The starting design is a nanobody modelled against a largely helical surface of a CARD domain-containing protein from Chromadorea.

Target sequence: MMSADSQTLPCSRPLADLRIEQAYHLDQLRSKLTGLDMRDLVPQLVARQVLRSQEMSEVYSKEKREDQVDKLIEILKTKNHWLGPLIDALIRSGQATLAKELLAISRTKNN

Starting nanobody: EVQLVESGGGLVQPGGSLRLSCAASGFTLEIVSMSWVRQAPGKGLEWVATIFIFIDLTDYVDSVKGRFTISRDNAKKSLYLQMNSLRAEDTAVYYCAAVVFDDSGPNEVSEYRGQGTLVTVSS

The two are predicted to dock like this:
Amino acid sequence: MMSADSQTLPCSRPLADLRIEQAYHLDQLRSKLTGLDMRDLVPQLVARQVLRSQEMSEVYSKEKREDQVDKLIEILKTKNHWLGPLIDALIRSGQATLAKELLAISRTKNN
Amino acid sequence: EVQLVESGGGLVQPGGSLRLSCAASGFTLEIVSMSWVRQAPGKGLEWVATIFIFIDLTDYVDSVKGRFTISRDNAKKSLYLQMNSLRAEDTAVYYCAAVVFDDSGPNEVSEYRGQGTLVTVSS
Repeated sequence: MMSADSQTLPCSRPLADLRIEQAYHLDQLRSKLTGLDMRDLVPQLVARQVLRSQEMSEVYSKEKREDQVDKLIEILKTKNHWLGPLIDALIRSGQATLAKELLAISRTKNN
Repeated sequence: EVQLVESGGGLVQPGGSLRLSCAASGFTLEIVSMSWVRQAPGKGLEWVATIFIFIDLTDYVDSVKGRFTISRDNAKKSLYLQMNSLRAEDTAVYYCAAVVFDDSGPNEVSEYRGQGTLVTVSS
């Protein structure tokens, strides 16, 4: 069970296994995330209380976009509830194709 | 024609409960997510909760965790918000919203919002 945010749907798997699986999805998206402007994406994650204002500043402190994306991924891997907020942030940033990809790799068999 | 119609609002005392419903009709495109957002008197819109259809994932604003439950009925395309332990600060107009993938537009999504249902929490 997650320690900081709302519960996702019930799952019988251990929390550590879910975090490893979610982290793998972030790594799959890394190269595509480098195509985005972090100033369009990150504030929406702060508004959804996924990132703190300090963590947003840490992302922006990187000079290269690749390093900003790597920092963002590093931070997200420490969170329990990033998947939904990231999908929403991608949609609002005009990145529907990437949001569809994230949904597809995260799709549950029950649906 | 796409429609979202909210119902279930009303006057309730602090500590009480209400169940909001949202009937979705006319959607021919794939629904990504459905949400409840609210607007307190004189304030801006506040996101409350979202459910993602394909991954059956729910998420809530911190102030309602443990008190509100978002759910859906896939067969009927209905969205619900069970609100328990209501507080005065929950007073707002509650809107049902939906995001669909719409490959005909430049952003490939469309967003829809209903007319809202009023919830008043007052003794």

Numbering runs sequentially along each chain, without an antibody scheme. In CDR2, F52 rests on target G84, I87 and D88, while F54, I55 and L57 together cover target L83, L103, S106 and R107. CDR3 places V99 and V109 against target I91, and F101 against target K100 and L103. Binder D59, E108 and E111 form salt bridges with target R48, K100 and R92, respectively. All structures, and the effects of all changes, are computed rather than measured.

Q: The starting design is the current lead. What does N107D/E108G in CDR3 do?

A: Predicted affinity stays about the same, so neither change is kept. D107 sits more snugly against target G94, while G108 gives up a hydrogen bond to target T97 and the salt bridge to K100. Those links appear dispensable, unless D107 compensates.

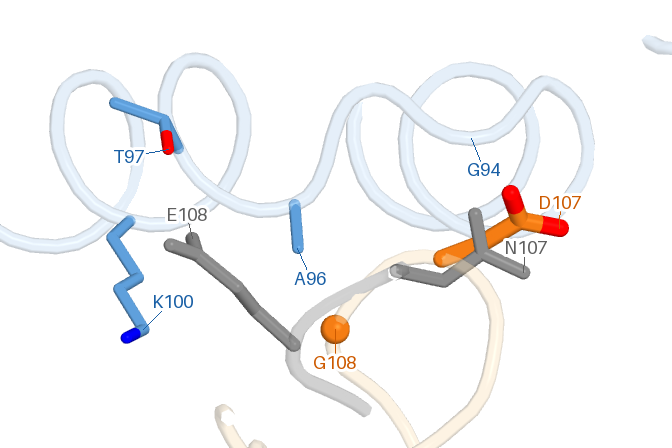
N107D/E108G, with old side chains in gray, new in orange, and target G94, A96, T97 and K100 in blue. In every panel, a dashed line is a polar contact in that particular model; the text follows the consensus of the predictions, so the two can differ.

Q: How does I55Q/V109I fare?

A: Predicted affinity decreases. In the current lead, I55 lies against target L83, L103, S106 and R107, and V109 against I91. The variant cannot be placed reliably. Polar glutamine may suit the leucines poorly, but either change could be responsible.

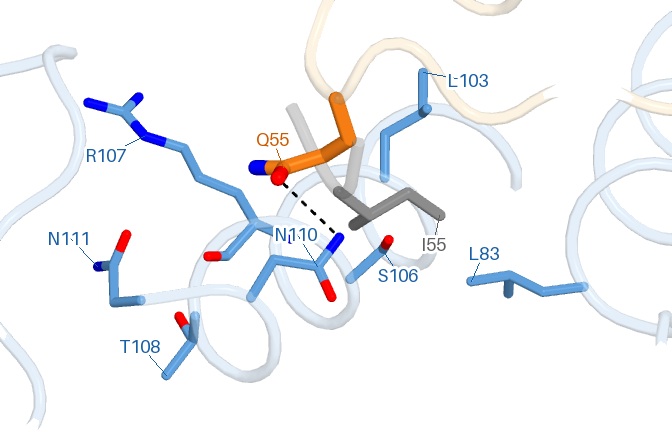
I55Q near target L83, L103, S106 and R107.

Q: What follows from T50R/T58L in CDR2?

A: A weaker binder is expected. T50 only grazes target D88, and T58 has no lasting partner. Arginine might seem a natural match for D88, but no dependable binding arrangement emerges, so contacts cannot explain the loss.

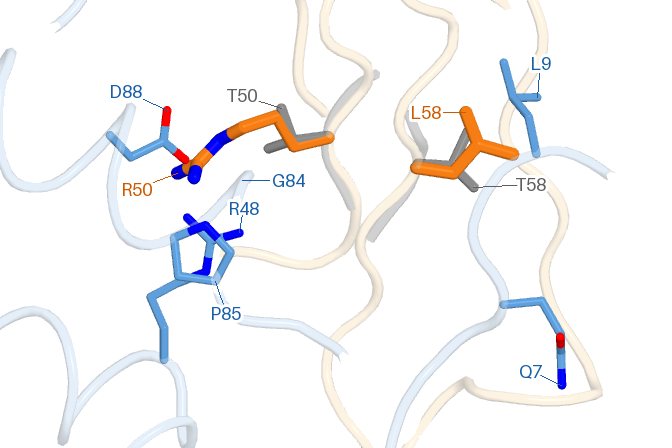
T50R/T58L laid onto the earlier pose, near target L9, R48 and D88.

Q: F101Y adds a hydroxyl to a CDR3 ring. What is the effect?

A: Predicted affinity decreases. F101 leans on target K100 and L103, where a hydroxyl could be costly to bury. That remains a guess, since the variant's placement is uncertain.

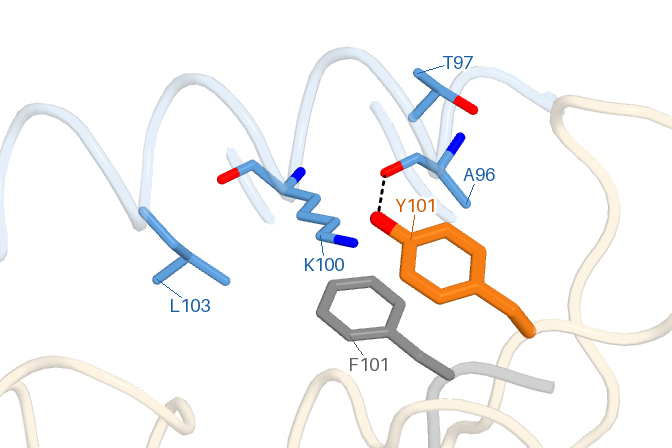
F101Y beside target A96, T97, K100 and L103.

Q: What happens with F52W/F54Q in CDR2?

A: Predicted affinity increases, and this becomes the current lead. W52 stays on target G84 and D88, trades I87 for P85, and donates a hydrogen bond to D88, which a phenylalanine ring cannot do. Position 54 moves from target R107 to L103. As the binder shifts, its V32 meets target I91, while its D59 and E108 lose their salt bridges. The new hydrogen bond plausibly helps, though this step does not separate the two changes.

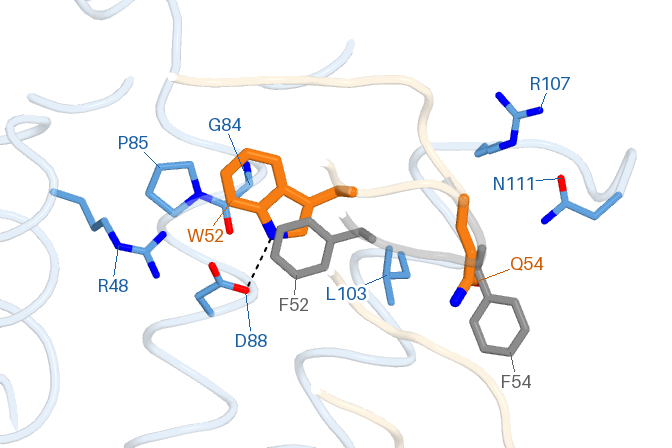
F52W/F54Q with target G84, P85, D88, L103 and R107.

Q: Does P106L in CDR3 alter the prediction?

A: Predicted affinity is essentially unchanged, and the current lead stands. A backbone hydrogen bond to target T97 disappears, and a shift brings framework V37, L45 and W47 against target P10. The loss and gains may cancel.

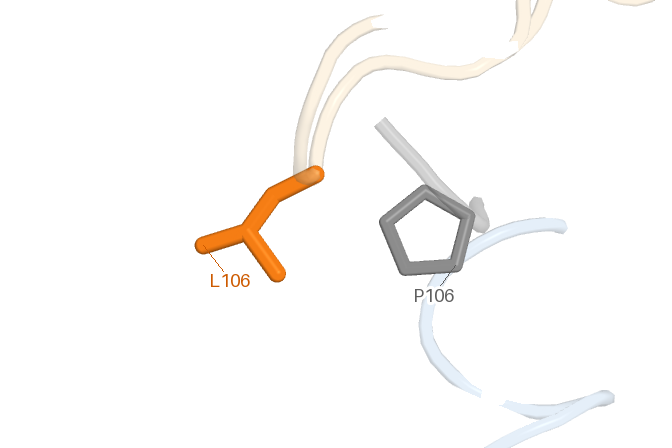
P106L, with the old binder laid onto the new pose and no target residue near enough to draw.

Q: What does an aromatic ring do at position 58, in T58F?

A: Predicted affinity holds level, so T58 stays. Where threonine has no regular contact, phenylalanine reaches target L9 and P10. The binder shifts, and its E30 and Q54 gain polar links to target R107. Extra contacts alone do not ensure a predicted gain.

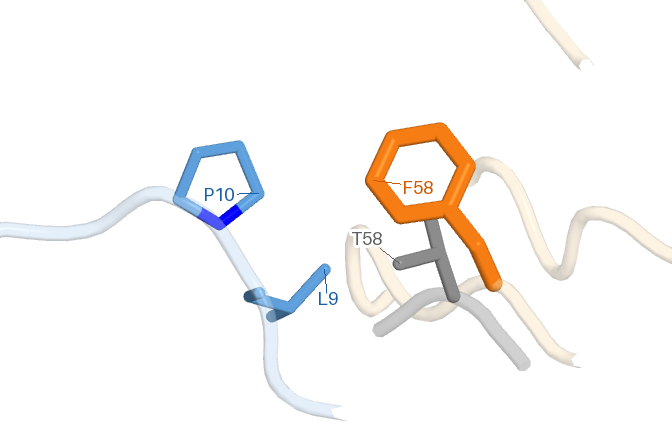
T58F next to target L9 and P10.

Q: How does L57M in CDR2 compare?

A: It is expected to be a stronger binder and is carried forward. Leucine touches target L83, whereas methionine spans H81, L83 and P85, probably because its longer, flexible chain follows the surface better. With the accompanying shift, binder Q54 gains hydrogen bonds to target R107, T108 and N111, which may also contribute.

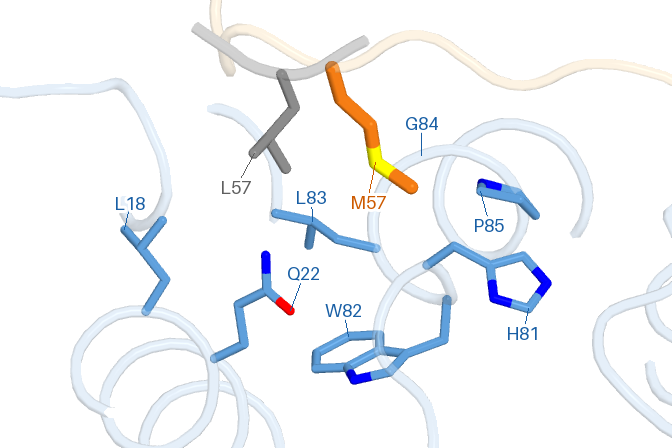
L57M near target H81, W82, L83, G84 and P85.

Q: What comes of exchanging one aromatic residue for another in W52Y?

A: Predicted affinity is about equal, and W52 is retained. Tyrosine preserves the hydrogen bonds to target D88 and the G84 backbone, adds one to R48, and loses touch with P85. Binder D59 regains its salt bridge as the pose adjusts. In this background, either hydrogen-bonding ring seems to serve.

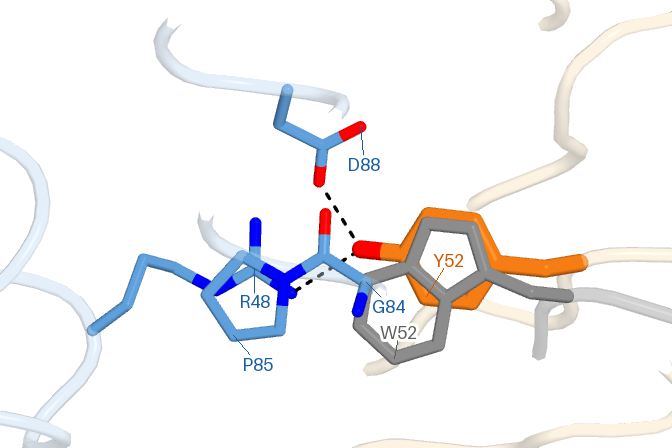
W52Y among target R48, G84, P85 and D88.

Q: E111D shortens an acidic side chain in CDR3. With what result?

A: Predicted affinity decreases. E111 pairs with target R92, but D111 pairs with target R48 in a different binding arrangement. The charge is the same, so glutamate's extra reach probably matters.

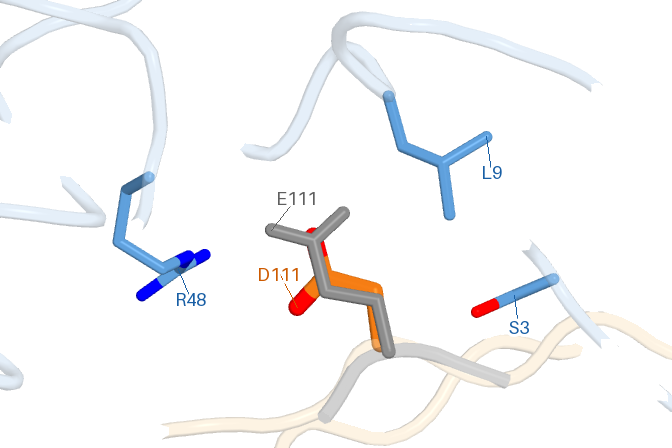
E111D near target S3, L9 and R48, with the old binder laid onto the new pose.

Q: What does I55P do in CDR2?

A: A far weaker binder is expected. Proline keeps contact with target L83 but loses S106. The binder shifts, its V32 leaves target I91, and its W52 loses the hydrogen bonds to G84 and D88. Proline restricts the backbone and may distort the loop that positions W52.

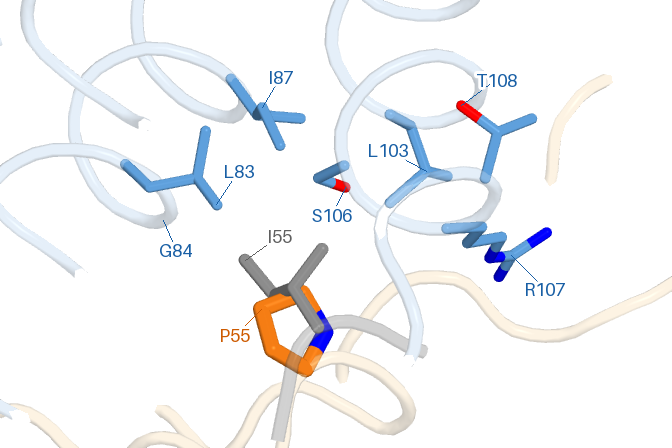
I55P with target L83, G84, I87, L103 and S106.

Q: How does the design respond to D59E/V99N?

A: Its predicted affinity decreases, and it docks differently. D59 only brushes target R48, H81 and P85, whereas E59 forms a salt bridge with R107. Position 99 moves from target I91 to D88. Losing a nonpolar partner for I91 is a plausible cause, but D59E may share the blame.

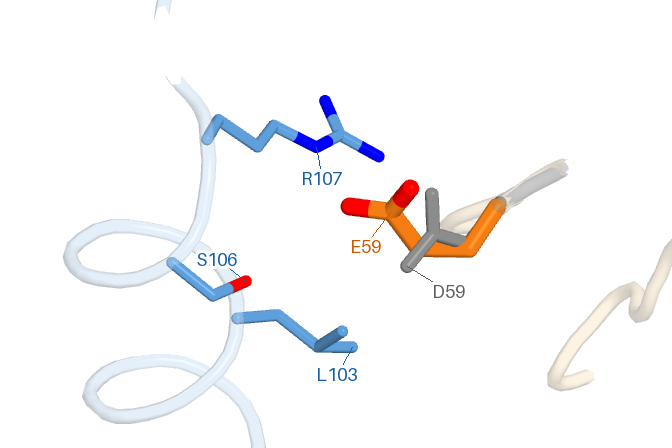
D59E near target L103, S106 and R107, with the old binder laid onto the new pose.

Q: What is the effect of E108H in CDR3?

A: Predicted affinity hardly moves, and the change is set aside. Histidine loses the hydrogen bond to target T97 and only skims A96, and binder D103 loses its salt bridge to target K100. As in the first step, E108 seems to contribute little.

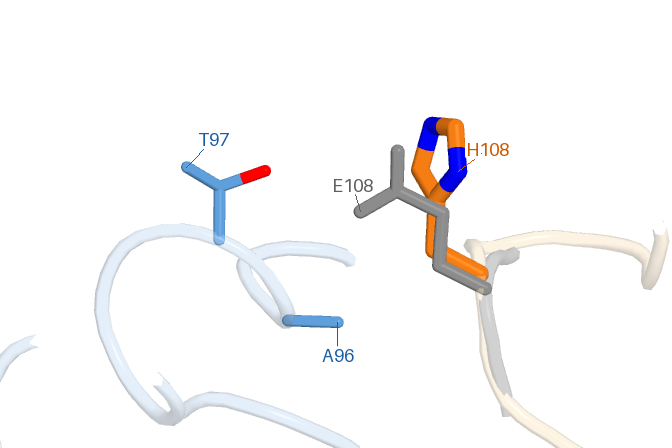
E108H beside target A96 and T97.

Q: What about E30D/Q54H, in CDR1 and CDR2?

A: This variant is expected to be a weaker binder. The shorter D30 loses the salt bridge to target R107. H54 preserves glutamine's contacts with target L103, R107 and T108, though not N111. That points toward E30D as the cause, without isolating it.

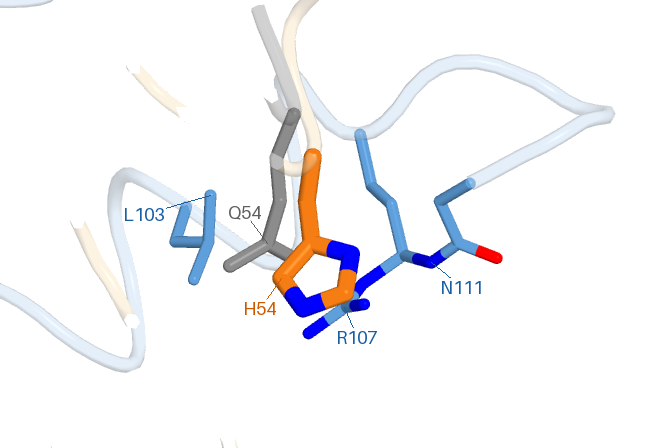
Q54H with target L103, R107 and N111.

Q: T50D places an acid in CDR2. How does it fare?

A: Predicted affinity decreases sharply. Threonine sits lightly against target R48 and D88, and aspartate forms a salt bridge with R48. However, the binder shifts: W52 gains target I87 but loses P85 and its hydrogen bond to G84, and V32 leaves target I91. Repulsion from D88, or the cost of burying a charge, may outweigh the new pairing.

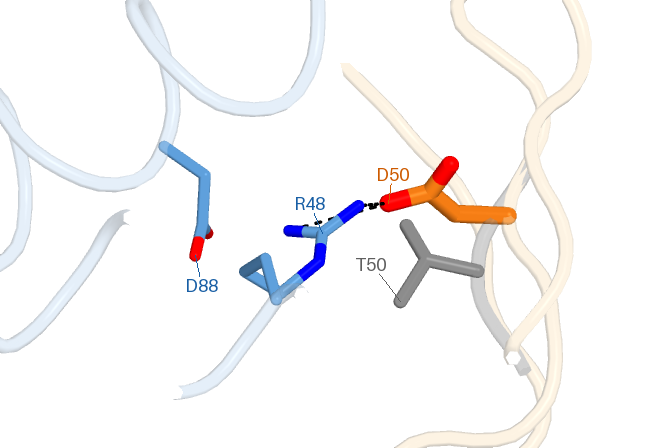
T50D next to target R48 and D88.

Q: What happens when V99I/F101V enlarges one CDR3 side chain and shrinks another?

A: Predicted affinity increases, and both changes join the current lead. V99 touches only target I91, while I99 also reaches D88 and R92. V101 keeps target I91 and K100 but gives up A96, A99 and L103. Binder S33 gains a hydrogen bond to target D88. Redistributing the bulk may seat the loop better, though neither change can be credited alone.

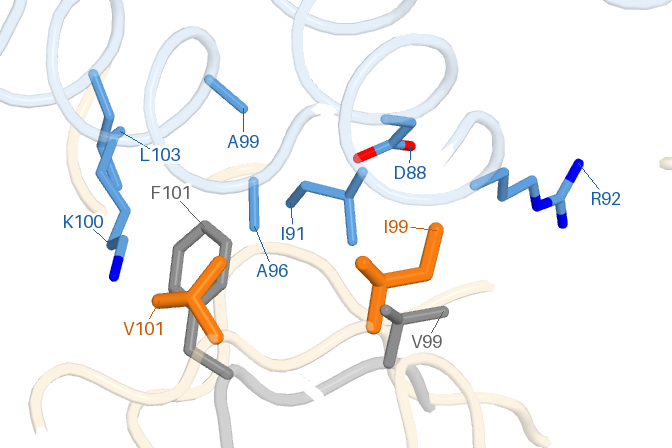
V99I/F101V with target D88, I91, R92, K100 and L103.

Q: In this background, what does W52Y/I99V do?

A: It is expected to be a much weaker binder. Y52 again makes hydrogen bonds to target R48, G84 and D88 but misses P85, and V99 retreats to target I91 alone. In the shifted pose, binder V32, S33 and M57 lose target I91, D88 and H81, respectively. Since W52Y alone is neutral in the earlier step, valines at both 99 and 101 may leave too little bulk, although tyrosine could also behave differently here.

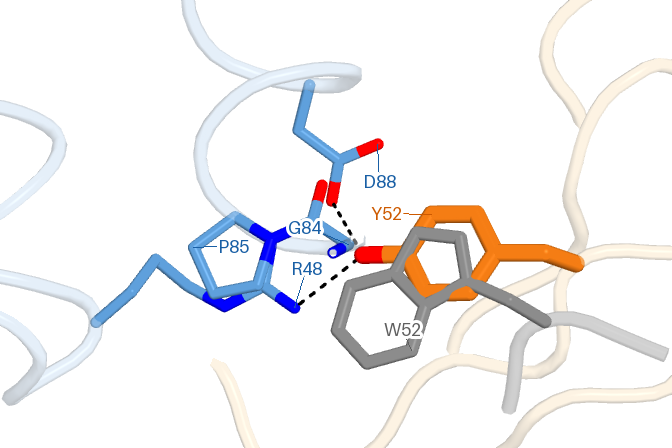
W52Y near target R48, G84, P85 and D88.

Q: How does D56Q/I99D compare with the current lead?

A: Predicted affinity decreases steeply. Position 56 loses only a glancing contact with target T108. D99 abandons target D88, I91 and R92 for a salt bridge with R107 in a different orientation. An acid probably fits badly beside nonpolar I91 and acidic D88, though D56Q is not tested separately.

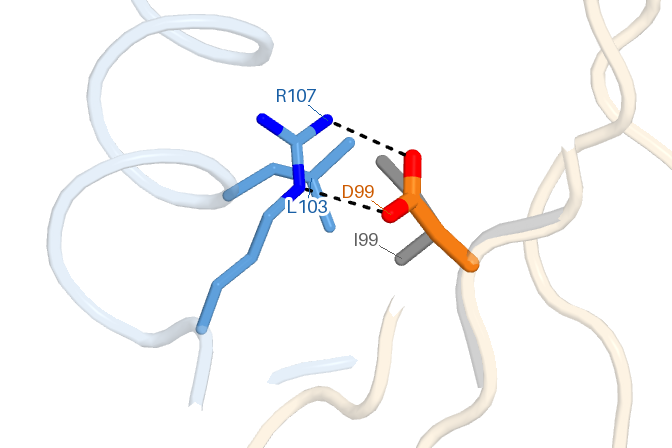
I99D near target L103 and R107, with the old binder laid onto the new pose.

The best design overall carries F52W/F54Q/L57M/V99I/F101V. It is expected to be a far stronger binder than the start, and its interface is predicted with moderate confidence.

Final nanobody: EVQLVESGGGLVQPGGSLRLSCAASGFTLEIVSMSWVRQAPGKGLEWVATIWIQIDMTDYVDSVKGRFTISRDNAKKSLYLQMNSLRAEDTAVYYCAAIVVDDSGPNEVSEYRGQGTLVTVSS

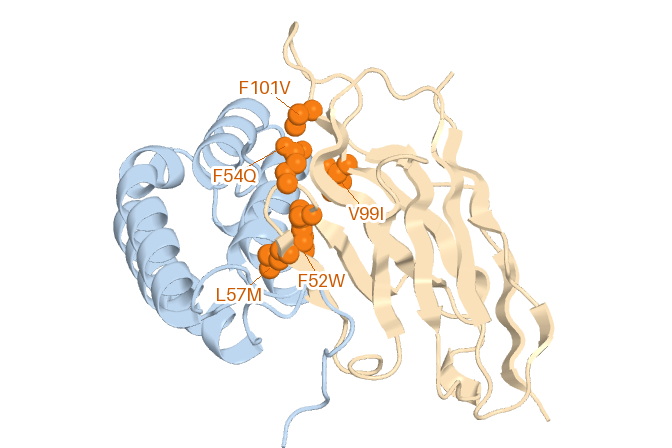
The final complex, with the target in pale blue, the binder in pale orange and side chains that differ from the start as orange spheres.

Against this target, the predictions favor close packing along the helical stretch from L83 to R92, with hydrogen bonds to its D88. In CDR2, that means a hydrogen-bonding aromatic, W52, over target G84, P85 and D88, supported by nonpolar I55 on L83 and flexible M57 on H81 and P85. Target I91 favors aliphatic partners, supplied by binder V32, I99 and V101, while binder S33 offers D88 a hydroxyl.

Around this core, the predictions favor polar side chains with enough reach: binder E111 for target R92, and binder E30 and Q54 for target R107. Binder D103 pairs with target K100, and framework W47 and D62 meet target R48 and Q49, though none of these three is varied. Binder positions 106 to 108 appear tolerant.

The predictions argue against proline at binder position 55 and aspartate at 50 or 111, and against tyrosine at 101 in the starting background. Paired changes also cast doubt on polar residues at 55 or 99, arginine at 50 and a shorter acid at 30. A new salt bridge appears to be a poor trade when it displaces the packing around target P85 and I91.